Much of this site on the SnoaL-like protein from Pusillimonas noertemannii is made of β-strands and loops, where greasy side chains lie among charges of both signs. The chemical problem is to cover nonpolar surface without leaving polar groups stripped of water and short of partners. Our binder is a 64-residue minibinder. All structures and binding outcomes here come from computation, and none is measured.

Target sequence: MKRHTVQALEATLGHRLAIEELNAWVAHCLDHKTYQEMADAFTEDAVYISGPRALTGPEEIVQFFEQRRQKGGPRSTRHMGDGLRLQFSDDGRKAMGRSVWISYACNAEAPVDTLSAFMVADFEDSYVLQDDGMWRISERVIRPVFKNPEAAPAA

Starting binder sequence: MSAFEKRYEELEAKGLDDETFQNDLMRLAKRFERAGELTDADAELVEAKLEEIAARGNVGDYSI

The two are predicted to dock like this:
Amino acid sequence: MKRHTVQALEATLGHRLAIEELNAWVAHCLDHKTYQEMADAFTEDAVYISGPRALTGPEEIVQFFEQRRQKGGPRSTRHMGDGLRLQFSDDGRKAMGRSVWISYACNAEAPVDTLSAFMVADFEDSYVLQDDGMWRISERVIRPVFKNPEAAPAA
Amino acid sequence: MSAFEKRYEELEAKGLDDETFQNDLMRLAKRFERAGELTDADAELVEAKLEEIAARGNVGDYSI
Repeated sequence: MKRHTVQALEATLGHRLAIEELNAWVAHCLDHKTYQEMADAFTEDAVYISGPRALTGPEEIVQFFEQRRQKGGPRSTRHMGDGLRLQFSDDGRKAMGRSVWISYACNAEAPVDTLSAFMVADFEDSYVLQDDGMWRISERVIRPVFKNPEAAPAA
Repeated sequence: MSAFEKRYEELEAKGLDDETFQNDLMRLAKRFERAGELTDADAELVEAKLEEIAARGNVGDYSI
């Protein structure tokens, strides 16, 4: 993936901003536990690979997080994604993304008196522009770089 | 040899650690499945390998 000229960036500016907003929305839903609202961020055939699982489609993705919340007790998180690099397909209807995500987590209700880093991970994403004009995640592969097992979900 | 098996052998030859290999294997399998190119035998191969990896205990359960 290479840096783009100003002209190439201008040609895709609104699309890049929409994908940035999409990722911010997912982070918000994870952090505020509005998992059902996160479903719209994914295509019906989306693949989400995090840990030992591959989840397929919005329903499996949402149910994984709901089930973990129900079994795990109180937990507070903040997810911060940055450094998103994008490459668009020739027809502009698909994109590949690469970014780094940092998560802080603690198995307790906020506020938490200490900084408890959980994970820094590389995100390998694919996105699709669908007929309703929305970008959605069609593939997300999460590759841990730093892990703190003491901050892992309880369930 | 199926197209999936060729890609699987290339992946296995990289000598990746279990966590990285598991992630790459799942991505590869799901891409073939979405393209309609993952045979039943290919799916059985994937399941068997994931069970082998789990039995080794080198991959922790995590999610971001």

The model cannot place the starting binder on the target with confidence. Each variant carries mutations chosen by a script and is compared with its parent, the best design up to that point. Mutations are always in the binder.

## Variant 1: D24E+R27Y+R31V

The model suggests that D24E+R27Y+R31V leaves affinity for the target lower than before. Helix 2 gets a longer acid and trades two arginines for an aromatic ring and a small branched side chain. Neither design has a reliable placement, so contacts cannot explain the loss.

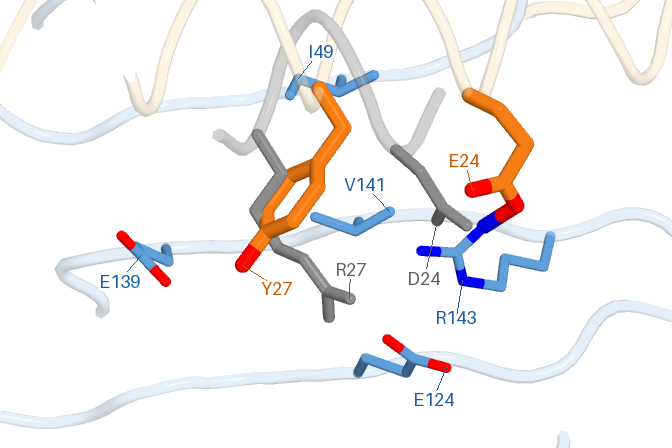
R27Y and D24E near target I49, E139, V141 and R143, with old side chains in gray, new ones in orange and target residues in blue. Here and below, any dashes link polar atoms that lie close in one sampled model; the text goes by what most predictions agree on, which may be fewer bonds.

## Variant 2: Q22D+K30D

Honestly, the Q22D+K30D mutant looks like a step backward in the prediction. Its position on the target remains uncertain. Aspartate is a poor helix former, so adding two may unsettle helix 2, though that is an inference from general chemistry alone.

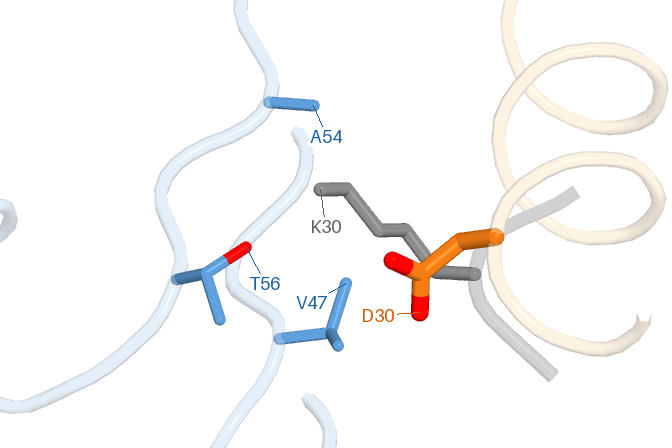
K30D beside target V47, A54 and T56.

## Variant 3: N23R+R27W+R34M

The N23R+R27W+R34M variant is expected to bind more weakly than the parent. Helix 2 gains bulk at positions 23 and 27 and loses the charge at 34. Again there is no trustworthy complex from which to read a cause.

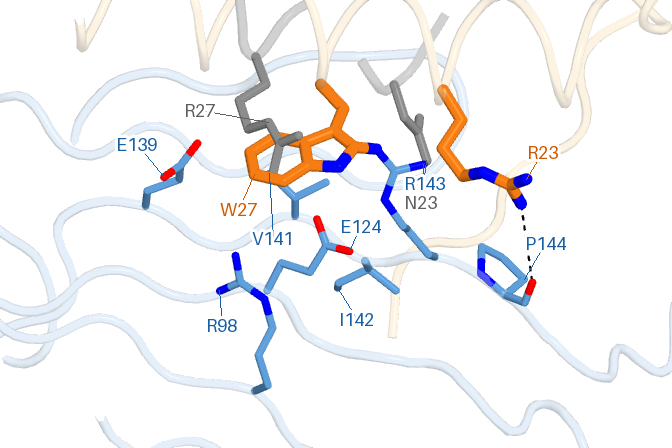
R27W and N23R near target E139, V141, I142 and R143.

## Variant 4: R34K+Y62V

The model suggests that R34K+Y62V leaves affinity about where it was. Contacts do emerge: K34 in helix 2 forms a salt bridge with target D45, and V62 in the binder's C-terminal loop rests against target F118 and M119. Both pairings make chemical sense, but they bring no predicted gain, and the starting design stays the parent.

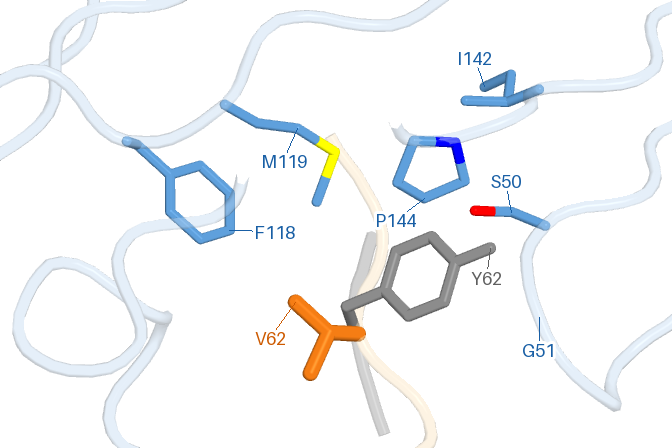
Y62V near target F118, M119, I142 and P144.

## Variant 5: D61N

In the prediction, the D61N mutant looks like a wash. It removes a negative charge from the C-terminal loop while keeping nearly the same shape. The binding geometry is unresolved before and after, so this says little about the residue's role.

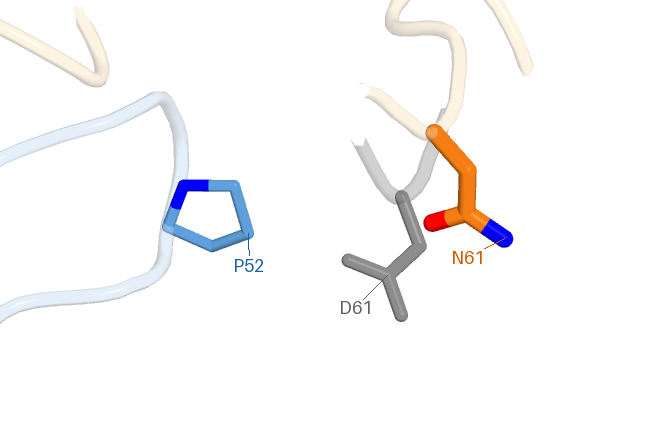
D61N beside target P52.

## Variant 6: R27T+E51D

The R27T+E51D variant is predicted to bind more strongly than the parent, and both mutations carry forward. The binder now has a defined placement, with T27 in helix 2 against target V141. D51, in helix 3, makes no lasting contact with the target. A compact threonine plausibly suits the valine better than a long, charged arginine does, but neither mutation is tested alone.

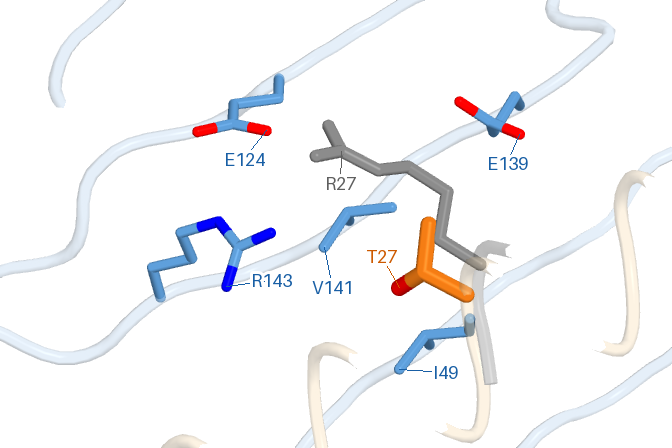
R27T among target I49, E139, V141 and R143.

## Variant 7: E19F+N23T+R34S

The model suggests that E19F+N23T+R34S, all in helix 2, leaves affinity roughly unchanged. Position 19 exchanges a salt bridge to target K147 for packing against target S50, G51 and P144. Position 23 gives up hydrogen bonds to target I142 and R143 for one to the backbone of target G51. S34 keeps none of the arginine's contacts, including salt bridges to target D45 and E139.

Elsewhere, binder Q22 and Y62 gain contacts while M26 and D61 lose some. Gains and losses seem to cancel, and the parent stays.

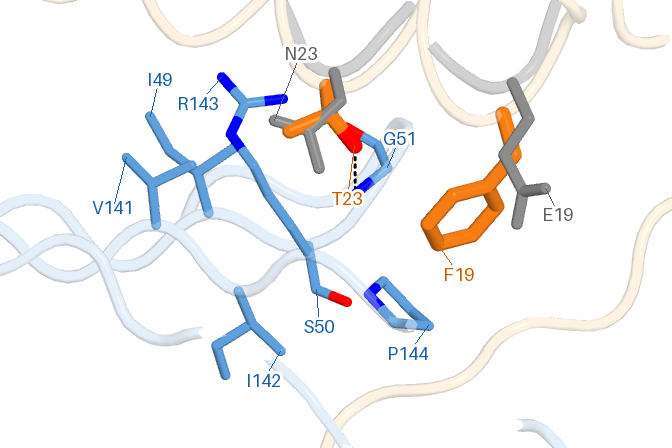
N23T and E19F near target S50, G51, I142, R143 and P144.

## Variant 8: K30F+S63Y

Honestly, the modelled K30F+S63Y mutant looks like a step backward. In the parent, K30 in helix 2 lies across target V47 and A54 and hydrogen-bonds to target T56. Loop residue S63 touches target F64 and hydrogen-bonds to target S50 and R68. With two aromatic rings here, the model no longer places the binder reliably, perhaps because one or both are too bulky.

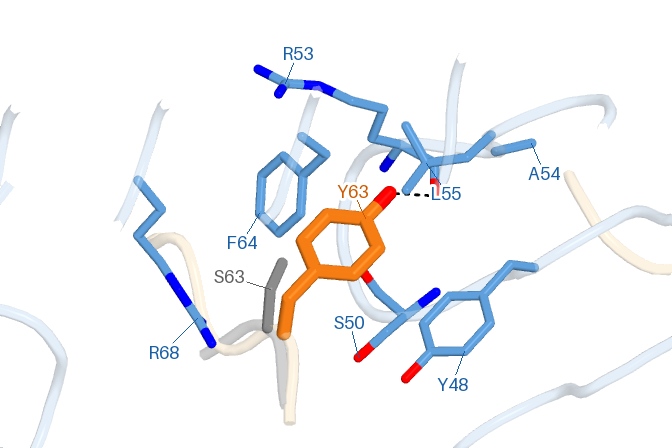
S63Y among target S50, R53, F64 and R68.

## Variant 9: S63T

The S63T variant is expected to bind more strongly than the parent, and it becomes the new parent. Threonine keeps the hydrogen bond to the backbone of target S50, the packing against target S50 and F64, and the bond from its own backbone to target R68. It also reaches target R53, while binder Q22 picks up target P52. The extra methyl group probably fills a little space while preserving the hydroxyl's role.

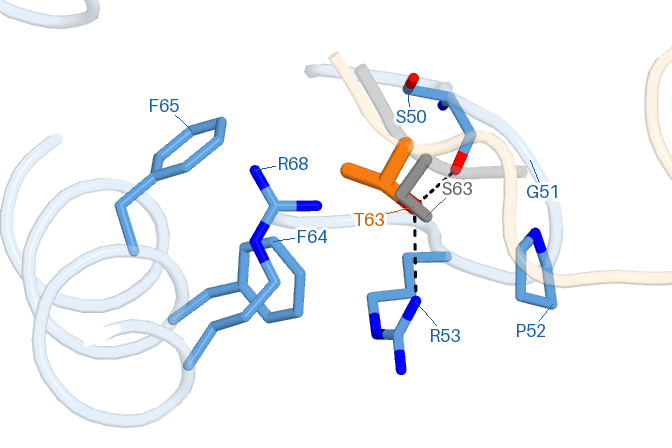
S63T among target S50, R53, F64 and R68.

## Variant 10: G60Q+D61Q

The model suggests that G60Q+D61Q, in the C-terminal loop, lowers affinity. Position 60 only grazes the target in either form. Neutral Q61 rests on target P52 but loses the salt bridge to target R53. Binder N23 and M26 also shed contacts, although I64 gains one with target H79. The lost charge pair may be responsible, as may the loss of glycine's flexibility.

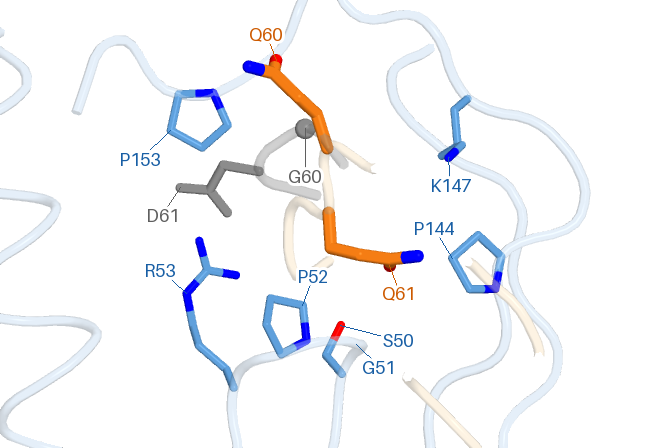
D61Q and G60Q near target P52, R53 and K147.

## Variant 11: E19L+R31N+R34K

The E19L+R31N+R34K mutant looks like a large step backward in the prediction. Along the parent's helix 2, E19 pairs with target K147, and R31 and R34 both pair with target E139. The variant has no dependable placement. Disturbing all three salt bridges at once is a likely cause, though their shares cannot be separated.

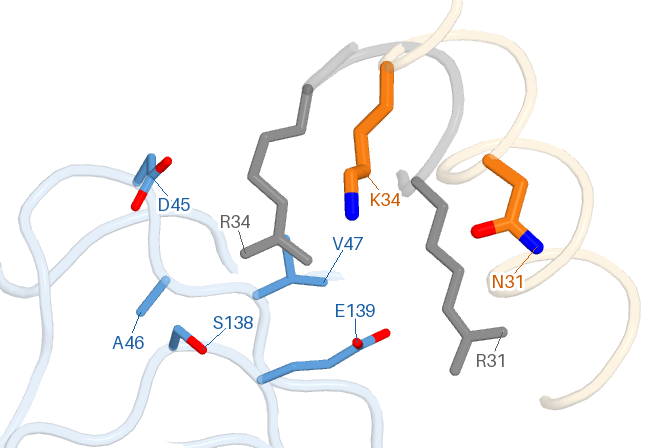
R34K and R31N near target D45, S138 and E139.

## Variant 12: Q22I+M26Q+R34L

The Q22I+M26Q+R34L variant is predicted to bind more weakly than the parent. I22 keeps the contact with target P52. M26, in the middle of helix 2, covers target I49, P52, R53 and A54, whereas Q26 packs only against A54 and hydrogen-bonds to the P52 backbone. L34 touches target V47 but gives up the arginine's polar bonds. A new salt bridge from binder R31 to target E124 apparently cannot make up for these losses.

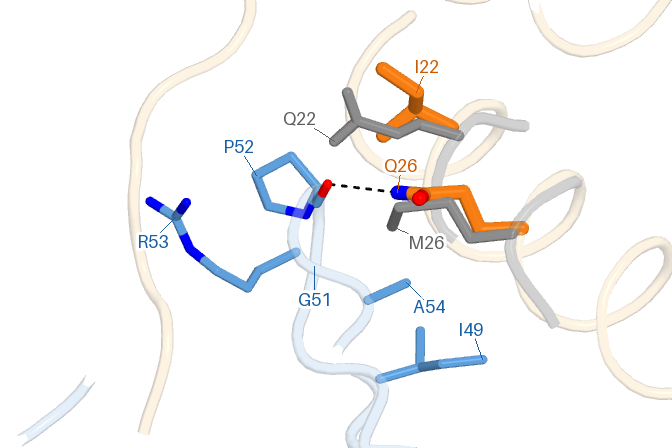
M26Q and Q22I near target I49, P52, R53 and A54.

## Variant 13: R34Y+Y62H

The model suggests that R34Y+Y62H leaves affinity far lower than before. The parent's R34 hydrogen-bonds to the backbone of target D45 and S138 and pairs with target E139, while its Y62 lies against target F118, M119 and K147. The variant's placement is uncertain. Tyrosine cannot supply the charge, and the smaller, more polar histidine may cover that largely greasy patch poorly.

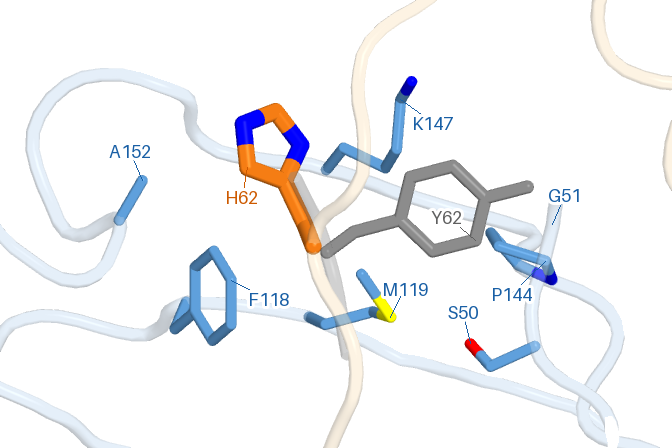
Y62H near target F118, M119 and K147.

## Variant 14: E19L+R34Y

Honestly, the modelled E19L+R34Y mutant looks like a major setback. It removes the charges that tie opposite ends of helix 2 to target K147 and E139, and no convincing complex forms. Variant 7 loses both charges at little predicted cost, so the replacements probably matter: tyrosine may crowd position 34, or leucine may miss the packing that F19 finds.

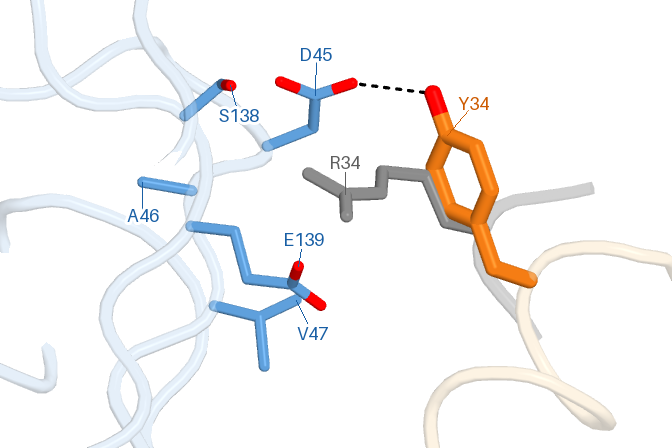
R34Y near target D45, V47, S138 and E139.

## Variant 15: R34Y+D61N

The R34Y+D61N variant is expected to bind far more weakly than the parent. It neutralizes binder residues that pair with target E139 and R53, and the placement again becomes unreliable. Every variant carrying R34Y fares very poorly, which casts suspicion on the tyrosine without isolating it. D61N is neutral in variant 5, but that parent has no defined salt bridge to lose.

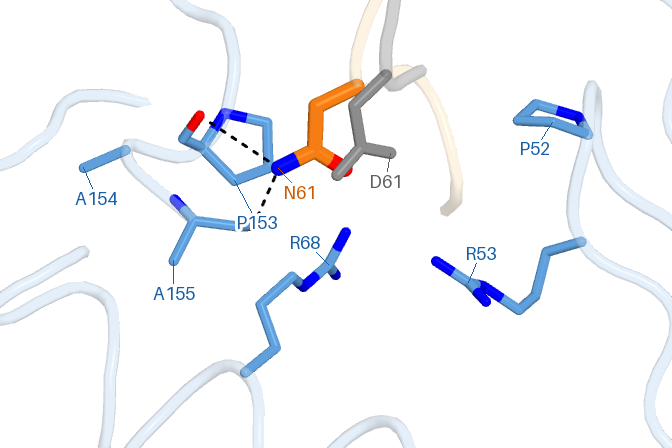
D61N near target P52, R53 and R68.

## Variant 16: E19D+T63D

The model suggests that E19D+T63D lowers affinity sharply, and it finds no settled position for the binder. The shorter acid at 19 may struggle to reach target K147. At 63, a carboxylate replaces the hydroxyl and methyl that fit against target S50, R53 and F64, and burying a charge there could be costly.

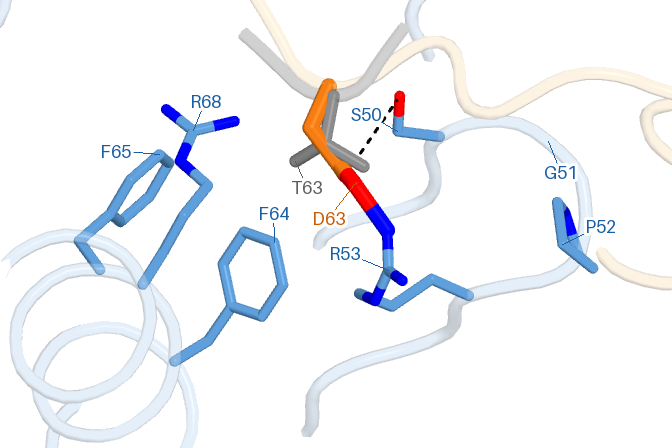
T63D among target S50, R53, F64 and R68.

## Variant 17: R34K

On its own, R34K looks like a step backward in the prediction. Lysine forms a salt bridge with target D45, but loses the one to target E139 and the hydrogen bonds to the backbone of target D45 and S138. Since the charge is unchanged, the difference probably lies in arginine's broad guanidinium group, which can engage several acceptors at once.

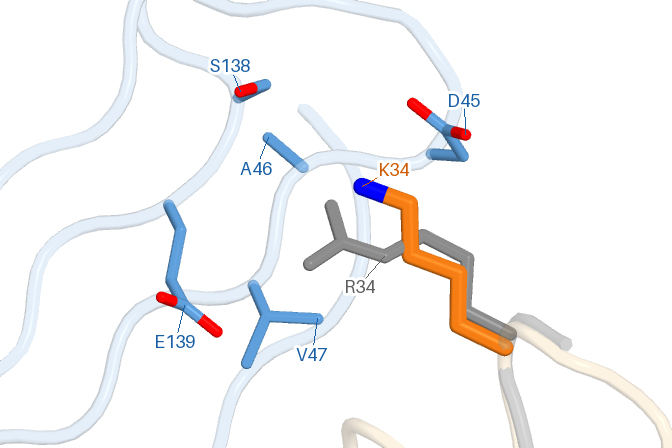
R34K near target D45, S138 and E139.

## Variant 18: Q22M+N23I+R34K

The Q22M+N23I+R34K variant is predicted to bind far more strongly than the parent, and all three mutations are kept. M22 rests on target P52, as the glutamine does. I23 trades hydrogen bonds to target I142 and R143 for packing against R143. K34 pairs with target D45 and here also hydrogen-bonds to the backbone of target S138.

Because R34K alone is unfavorable, the gain appears to depend on Q22M, N23I or both. Nonpolar side chains may cover the proline ring and the arginine's side chain without the cost of dehydrating two amides.

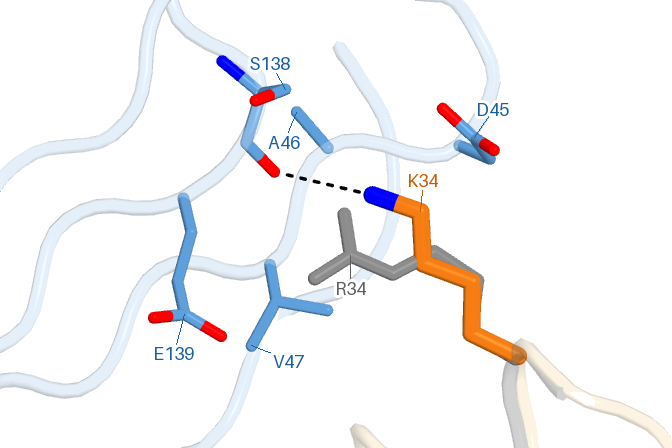
R34K beside target D45, V47, S138 and E139.

## What the target wants

The best design overall is variant 18, which carries Q22M+N23I+R27T+R34K+E51D+S63T relative to the start. It has a confidently modelled interface and is predicted to bind far better than the starting binder.

Final binder sequence: MSAFEKRYEELEAKGLDDETFMIDLMTLAKRFEKAGELTDADAELVEAKLDEIAARGNVGDYTI

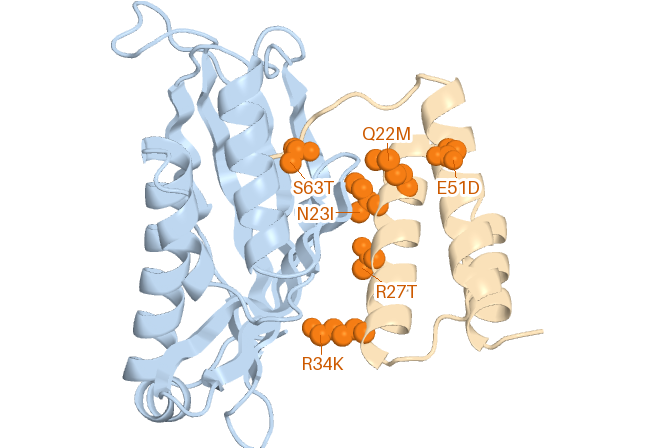
The whole final complex, with the target in pale blue, the binder in pale orange and side chains that differ from the start as orange spheres.

The predictions favor a helix 2 with a largely nonpolar center: M22 on target P52, I23 on target R143, M26 across target I49, P52, R53 and A54, and a compact T27 on target V141. Complementary charges surround this center, with binder E19, D24, R31 and K34 pairing with target K147, R143, E139 and D45, respectively. Binder K30 supplies a long side chain for target V47 and A54 and a polar tip for target T56. Position 34 suits a long cation, and arginine beats lysine in the only direct comparison.

In the C-terminal loop, the predictions favor an acid at 61 for target R53, an aromatic ring at 62 for target F118 and M119, and threonine at 63, the one improvement traced to a single mutation. Binder I64, never varied, hydrogen-bonds through its backbone to target Y48 and S50 and sets its nonpolar side chain against target F118, M119, F123 and I142.

The modelled results argue against tyrosine at 34, aromatic rings at 27, aromatic rings or aspartate at 30 and 63, a polar residue at 26, and removing several salt bridges without gaining packing in return. These warnings all come from combined mutations, so each remains tentative for any one position.